Nanobody recognition of holo-[acyl-carrier-protein] synthase

How can a nanobody grip a surface where a helix lies beside the edge of a β-sheet? Backbone groups need hydrogen-bond partners, nonpolar side chains favor cover, and any polar group buried on binding must give up its water. This site on holo-[acyl-carrier-protein] synthase from Dehalococcoides mccartyi poses all these problems together. The structures and outcomes below are computed predictions, untested by experiment.

Target: MLYTGTDIIEIRRIKAAQARWGKRFLNRIFTPAELSLCKDRLPSLAARFAAKEAVIKALSLPKNQSYSEIETLNLPDGQPSVNLYGQALAKAITLGIKQISVSLSHCREYAIAMVVAQD

Starting nanobody: QVQLVESGGGLVQAGDSLRLSCAASGRTSSITYMAWFRQAPGKEREFVAAINWSDGSTYYADSVRGRFTISKDNAKNTVNLRMNSLKSEDTAIYYCAAVQQINVPGSSTLIILYYWGQGTQVTVSS

A model of the two together, with the target as the first chain:
């Protein structure tokens, strides 16, 4: 069975949240590794936020799901890859998920993530 | 490679208790979760319980919550399932699973690997 999720976000919403809440927003949403990878590049942060939302949709995680349990880093070749922790991983185990694939893209104003999981 | 050996299965009466144990060996350093699944004849394997190997957080299927307890011993690389108030519907082969995450080089894909034991039979008679 295939499980799919997609999310699109305005990059300026990430910019506005960072401007309003500073590092509290970043640390609540992103892992230290994601922050180290993305630094202050807003399109990269926005894409990883969209990836968290896409995983939540694909696995039917609850609305109060911790975003730090869904992490998107780069492999050495630059390709994105998702890691799951905590409740997100427990849900994947419950569903018998064997593979999770992610694709990220952005333009000047928007970032998008697509996730496909398979049992 | 990870090898898993379950023990503790058997024939019991409804209302009895039983404790299953699973010993993990081999390349165990990359295991993130240990879990129990079960399979009754003619049915698909279903989730029973899981434990986070690092922080000990536990997760249970609704059908066993309150009756079963999963626990771990990190020093011995073992996980246990204490089953109380057993019912005939708990009759199944119980499988231990080790869960590992692998990122595929050259791909945007996470693989979640499950290593399975051979299973141990639990039979609950009325």
């Amino acid at each position: 069975m295939l499980y799919t999720g997609t999310d699109i976000i305005e990059i300026r919403r990430i910019k506005a949240a960072q401007a309003r809440w500073g590092k509290r927003f970043l640390n609540r949403i992103f892992t230290p590794a994601e922050l180290s990878l993305c630094k202050d590049r807003l399109p990269s942060l926005a894409a990883r936020f969209a990836a968290k939302e896409a995983v939540i949709k694909a696995l039917s995680l609850p609305k109060n799901q911790s975003y730090s349990e869904i992490e998107t880093l780069n492999l050495p070749d630059g390709q994105p890859s998702v890691n799951l922790y905590g409740q997100a991983l427990a849900k994947a185990i419950t569903l018998g998920i064997k593979q999770i694939s992610v694709s990220l893209s952005h333009c000047r104003e928007y970032a998008i993530a697509m996730v496909v999981a398979q049992d | 490679q990870v090898q898993l050996v379950e023990s503790g299965g058997g024939l019991v009466q409804a209302g009895d208790s039983l404790r299953l144990s699973c010993a993990a060996s081999g390349r165990t350093s990359s295991i993130t979760y240990m879990a129990w699944f079960r399979q009754a004849p003619g049915k698909e394997r279903e989730f029973v319980a899981a434990i986070n190997w690092s922080d000990g957080s536990t997760y249970y299927a609704d059908s066993v919550r309150g009756r079963f307890t999963i626990s771990k011993d990190n020093a011995k690389n073992t996980v246990n399932l204490r089953m109380n108030s057993l019912k005939s519907e708990d009759t199944a082969i119980y499988y231990c699973a080790a869960v590992q995450q692998i990122n595929v080089p050259g791909s945007s894909t996470l693989i979640i690997l499950y290593y399975w034991g051979q299973g141990t039979q639990v039979t609950v008679s009325s």

Numbering runs sequentially along each chain, without an antibody numbering scheme. Every mutation is made in the binder, on the best design so far.

1. The binder with methionine in place of Tyr33 and alanine in place of Ile112 should bind far less avidly than the starting design. In CDR1, Tyr33 lies against target Leu89 and hydrogen-bonds to the Gly86 backbone. In CDR3, Ile112 covers target Ile97 and Lys98. The mutant has no reliable modelled pose. Losing both a ring and a branched side chain may be too costly, and neither mutation is kept.

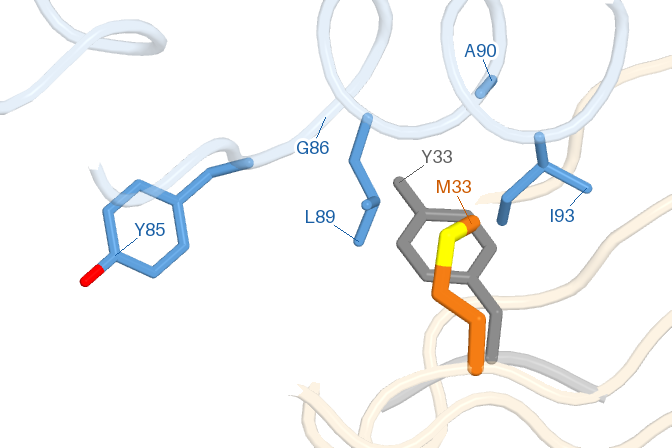
Methionine in place of Tyr33 near target Gly86, Leu89 and Ile93, with the old side chain gray, the new one orange and the target blue. Here and below, any dashes link polar atoms that lie close in one sampled model; the text counts only contacts that most of the models share.

2. The mutant with aspartate in place of Asn103 and tyrosine in place of Leu110 is predicted to be a severely compromised binder. Asn103 hydrogen-bonds to target Ser81 and Asn83, while Leu110 pairs its backbone with target Ile100. No dependable pose emerges. Aspartate cannot donate hydrogen bonds as an amide does, and tyrosine may crowd the paired strands. Both are discarded.

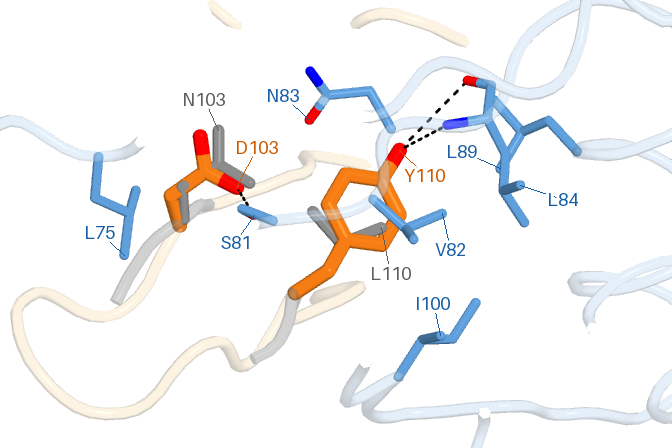
Aspartate in place of Asn103 and tyrosine in place of Leu110, with target Ser81, Asn83 and Ile100.

3. With isoleucine in place of Thr32 and tryptophan in place of Ser108, the binder is expected to outperform the best design so far. Ile32 reaches target Leu89, where threonine has no steady contact. Trp108 gives up serine's polar contacts but spreads over target Thr72, Pro80, Ser81, Val82, Val102 and Leu104, bonds to the Leu73 backbone and preserves the backbone pairing with Val102. Added nonpolar burial at either position could explain the gain. Both mutations are carried forward.

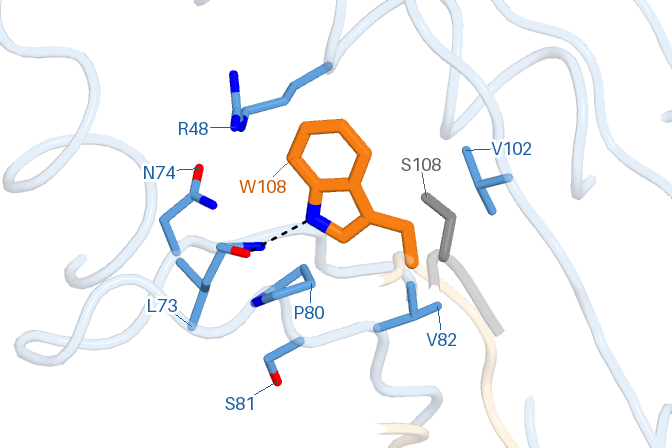
Tryptophan in place of Ser108, with target Leu73, Pro80, Val82 and Val102.

4. The binder with phenylalanine in place of Asn103 and arginine in place of Gly106 should bind less avidly than the best design so far. Phe103 rests on target Asn83 but lacks asparagine's hydrogen bonds to that residue and to the Val82 backbone. Arg106 only grazes the target, and glycine's backbone bond to target Gln79 disappears. The lost polar pairing is a plausible cause, and neither mutation stays.

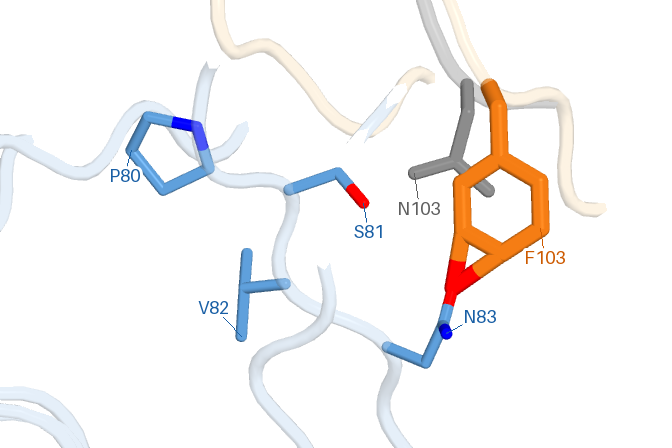
Phenylalanine in place of Asn103, with target Ser81, Val82 and Asn83.

5. The mutant with phenylalanine in place of Tyr33 is predicted to be a greatly improved binder. Removing the hydroxyl sacrifices the hydrogen bond to the target's Gly86 backbone, but the ring now touches Ala90 as well as Leu89 and Ile93. This face of the target helix is nonpolar, so the hydroxyl may cost more in lost hydration and fit than its bond repays. Phe33 is carried forward.

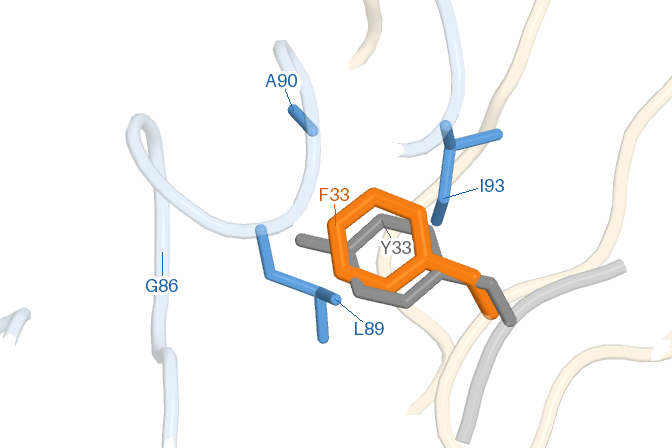
Phenylalanine in place of Tyr33, with target Gly86, Leu89, Ala90 and Ile93.

6. With glutamine in place of Asn103 and proline in place of Thr109, the binder is expected to fall far short of the best design so far. Gln103 still hydrogen-bonds to target Val82 and Asn83. Pro109 loses threonine's bond to target Ser101, and nearby Gly106 and Trp108 lose bonds to the target too. Proline suits β-strands poorly and may distort this one, although the longer amide could also contribute. Both are discarded.

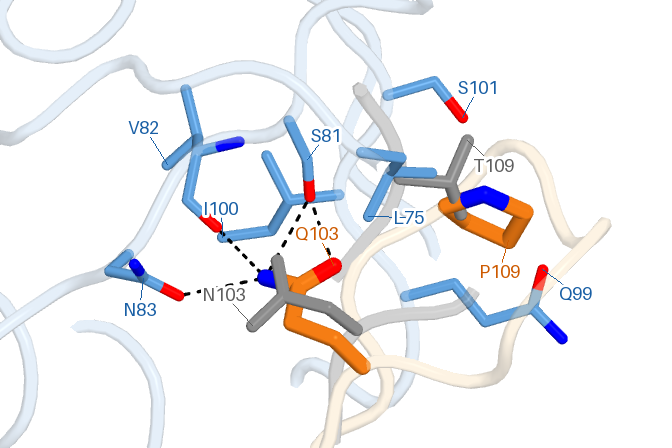
Glutamine in place of Asn103 and proline in place of Thr109, with target Val82, Asn83, Gln99 and Ser101.

7. The binder with leucine in place of Phe33 and arginine in place of Tyr114 should bind far less avidly than the best design so far. Phe33 covers the target helix, while Tyr114 lies along target Gly96, Ile97 and Lys98 and bonds to the Ile97 backbone. The mutant cannot be placed with confidence. Losing both rings, or bringing a positive charge near Lys98, could be responsible. Neither mutation is kept.

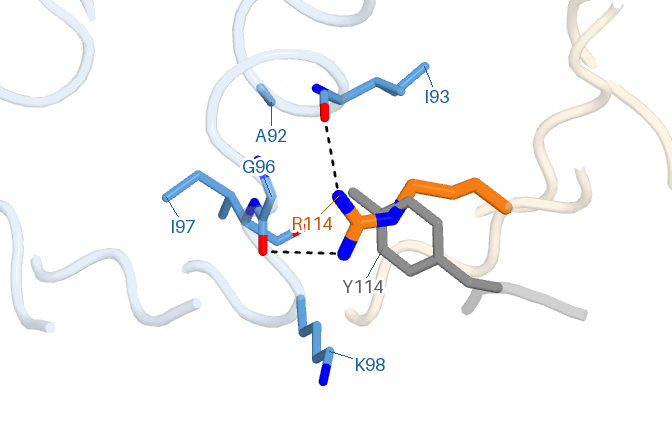
Arginine in place of Tyr114, with target Gly96, Ile97 and Lys98.

8. The mutant with tyrosine in place of Trp108 and aspartate in place of Ile111 is predicted to be a compromised binder. Tyr108 retains the backbone pairing with target Val102, but its ring lies on Gln79 and Pro80, leaving Val82 and Leu104. Asp111 exchanges isoleucine's packing against target Gln99 for a hydrogen bond. Aspartate is costly to dehydrate and a poor strand former, which may matter alongside the shifted ring. Both are discarded.

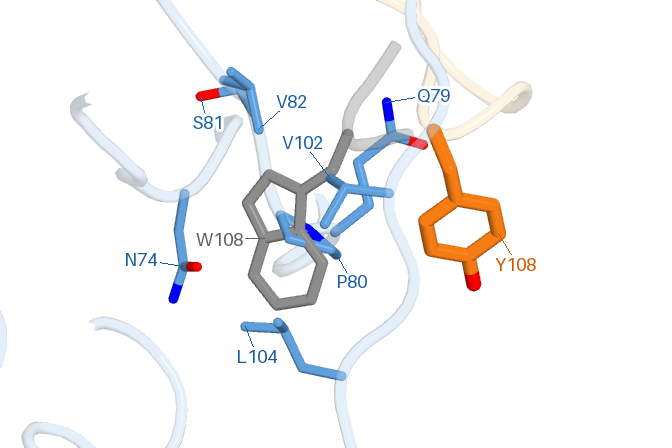
Tyrosine in place of Trp108, with target Gln79, Pro80, Val102 and Leu104.

9. With glutamine in place of Phe33 and leucine in place of Gln101, the binder is expected to underperform the best design so far by a wide margin. Gln33 leaves the helix for target Tyr85 and the Leu84 backbone. Leu101 cannot form the bond that Gln101 makes to that backbone, and the whole binder shifts. The pair seems to put polar and nonpolar groups each where the other is better suited. Neither stays.

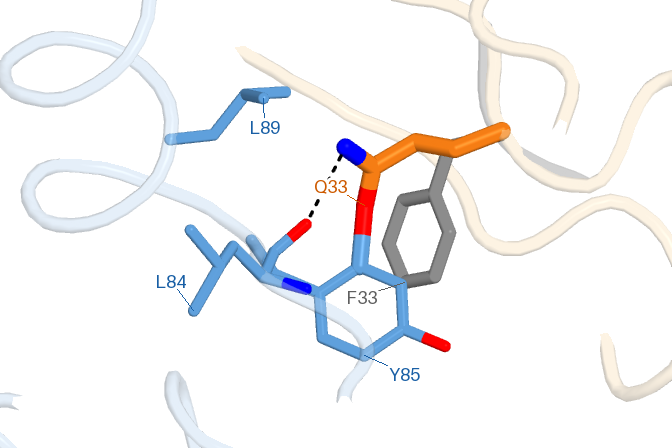
Glutamine in place of Phe33 near target Leu84, Tyr85 and Leu89, with the old binder laid onto the new pose.

10. The binder with tryptophan in place of Thr109 and histidine in place of Leu110 should bind far less avidly than the best design so far. Trp109 extends over target Gln99, Ile100, Ser101 and Val116 but loses the bond to Ser101. His110 bonds to the target's Val82 backbone, while Asn103 loses its own bond there. A polar ring may suit this spot less well than leucine, or the indole may strain the loop. Both are discarded.

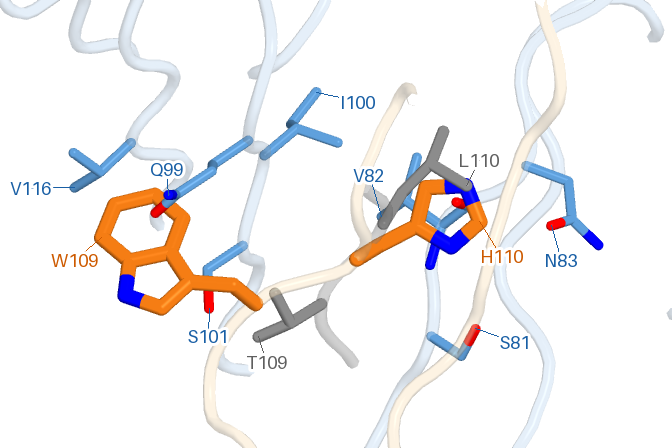
Tryptophan in place of Thr109 and histidine in place of Leu110, with target Val82, Ile100, Ser101 and Val116.

11. The mutant with tyrosine in place of Asn103 and glutamate in place of Ile112 is predicted to be a severely compromised binder. No credible pose is found. Tyrosine removes the small amide that bonds to target Val82 and Asn83. Glutamate might seem a partner for target Lys98, but it also puts a charge where isoleucine covers target Ile97. Either could account for the loss, and neither is kept.

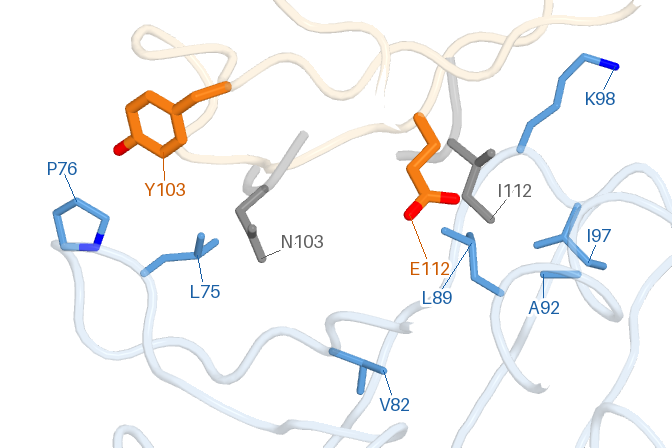
Tyrosine in place of Asn103 and glutamate in place of Ile112, with target Val82, Ile97 and Lys98.

12. With serine in place of Trp108, the binder is expected roughly to match the best design so far. Serine gives up most of the indole's packing but bonds to target Gln79 and the Pro80 backbone, and still pairs with Val102. Polar contacts apparently compensate for the lost burial. This suggests that Ile32 contributes to the gain in mutant 3, although it is never tested alone. Trp108 stays.

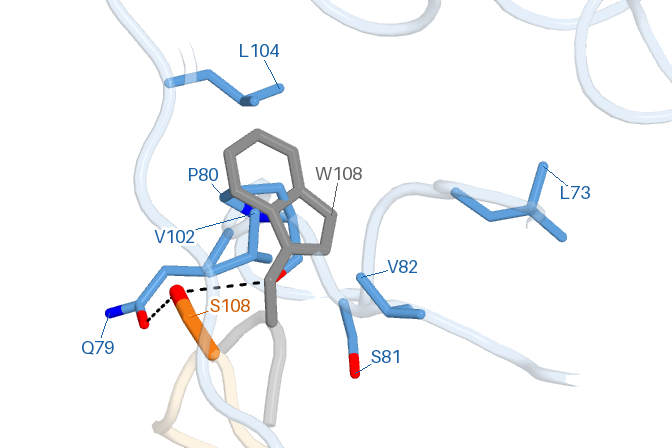
Serine in place of Trp108, with target Gln79, Pro80 and Val102.

13. The binder with threonine in place of Ser107 and isoleucine in place of Thr109 should bind more avidly than the best design so far. Thr107, like serine, only brushes the target near Pro80. Ile109 loses the hydrogen bond to target Ser101 but packs against both Ser101 and Gln99. Both new residues are β-branched and may favor an extended CDR3, though their contributions cannot be separated. Both are carried forward.

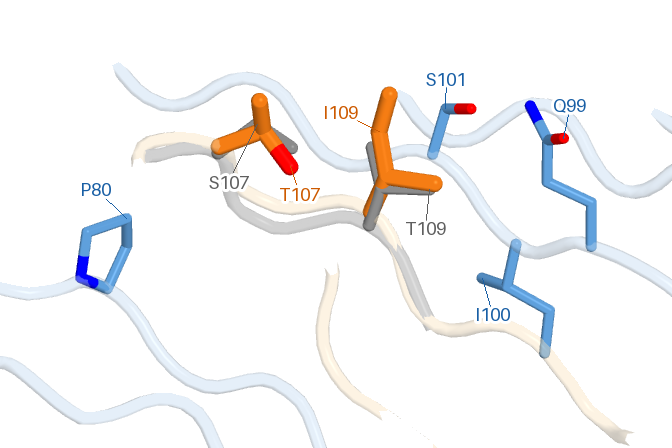
Threonine in place of Ser107 and isoleucine in place of Thr109, with target Pro80, Gln99 and Ser101.

14. The mutant with methionine in place of Leu110 and histidine in place of Tyr114 is predicted to be a severely compromised binder. Leu110 sits against target Val82 and Asn83, and Tyr114 reaches the Ile97 backbone. These seemingly mild mutations leave no reliable pose. Methionine is more flexible than leucine and histidine shorter than tyrosine, so precise shape may matter at one or both positions. Both are discarded.

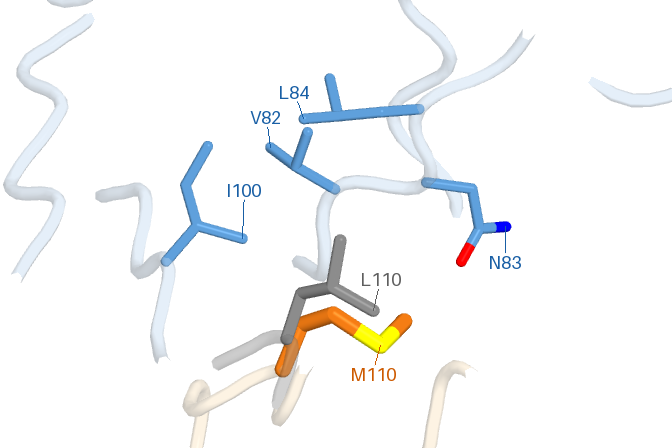
Methionine in place of Leu110, with target Val82, Asn83, Leu84 and Ile100.

15. With aspartate in place of Asn52, the binder is expected to fall far below the best design so far. Either side chain at this CDR2 position scarcely reaches target Gly86. Elsewhere, Tyr114 loses its packing on target Ile97 and Leu110 gains contact with target Ile100. These small changes do not explain so large an effect. Asn52 stays.

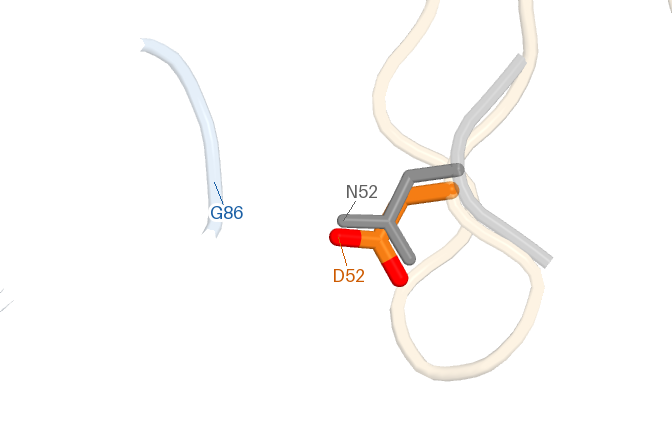
Aspartate in place of Asn52, with target Gly86.

16. The binder with aspartate in place of Ser29 and serine in place of Trp108 should bind less avidly than the best design so far. Position 29 has no steady target contact before or after. Ser108 holds on to target Val102 but gives up the indole's other contacts. Since serine is tolerated in mutant 12, the cause may be an indirect effect of Asp29 or the altered neighbors at 107 and 109. Neither mutation is kept.

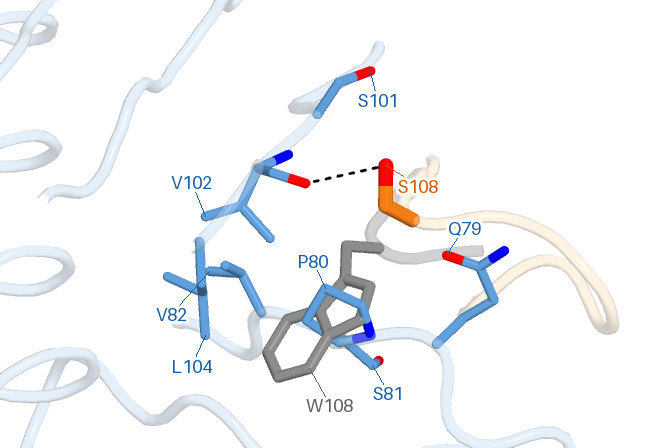
Serine in place of Trp108, with target Pro80, Val82, Val102 and Leu104.

17. The mutant with isoleucine in place of Val104 and glutamine in place of Ile112 is predicted to be a severely compromised binder. The pose shifts, and Ile104 meets target Leu75 and Pro76, whereas valine only grazes Gln79. Gln112 abandons target Ile97 and the backbone pairing with Lys98 for Asn83 and Leu84, while binder Arg45 approaches the like charge of Lys98. Losing a nonpolar anchor at 112 plausibly lets the strand slip. Both are discarded.

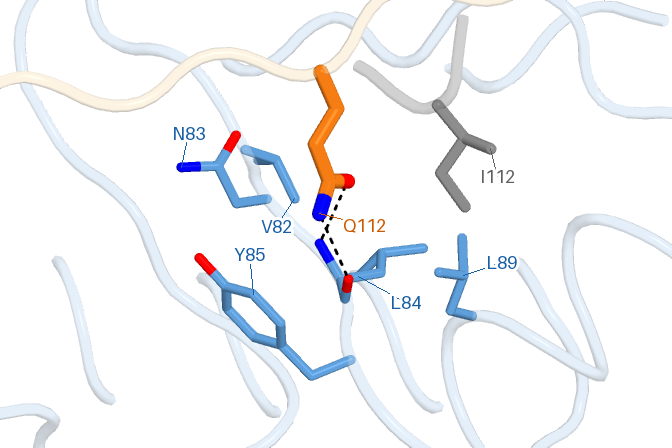
Glutamine in place of Ile112 near target Asn83 and Leu84, with the old binder laid onto the new pose.

18. With glycine in place of Ser54, the binder is expected to perform about as well as the best design so far. Neither residue makes steady contact with the target, so this CDR2 side chain probably contributes little. Ser54 stays.

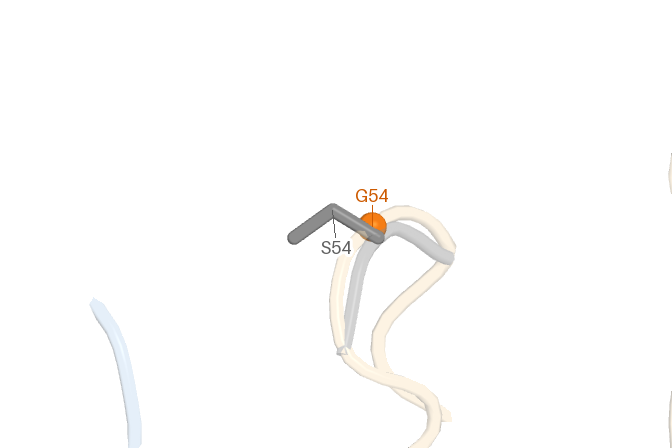
Glycine in place of Ser54, with no target residue close enough to be drawn.

The best design overall is mutant 13, which carries Ile32, Phe33, Thr107, Trp108 and Ile109. It has a confidently modelled interface and is predicted to bind far more avidly than the starting nanobody.

Final nanobody: QVQLVESGGGLVQAGDSLRLSCAASGRTSSIIFMAWFRQAPGKEREFVAAINWSDGSTYYADSVRGRFTISKDNAKNTVNLRMNSLKSEDTAIYYCAAVQQINVPGTWILIILYYWGQGTQVTVSS

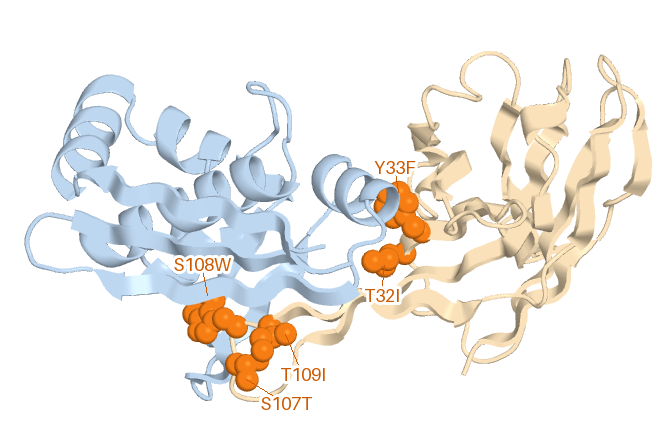
The final complex, with the target pale blue, the binder pale orange and the side chains that differ from the start as orange spheres.

Against the target helix, the predictions favor nonpolar cover. Binder Ile32, Phe33, Phe37, Phe47 and Val99 together shield target Leu89, Ala90 and Ile93. The clearest single preference is for phenylalanine over tyrosine at position 33.

Along the sheet, they favor an extended CDR3 whose residues 108, 110 and 112 pair their backbones with target Val102, Ile100 and Lys98. Position 108 accepts tryptophan or, in at least one setting, serine. The favored strand continues with isoleucine at 109, leucine at 110 and isoleucine at 111 and 112, followed by tyrosine at 114. Amides at 101 and 103 supply hydrogen bonds to target Val82, Asn83 and Leu84.

The predictions argue for avoiding aspartate at 52. More tentatively, since the evidence comes from paired mutations, they disfavor proline or charge within the strand, smaller or polar residues at 112, and loss of the rings at 33 and 114 or the amides at 101 and 103.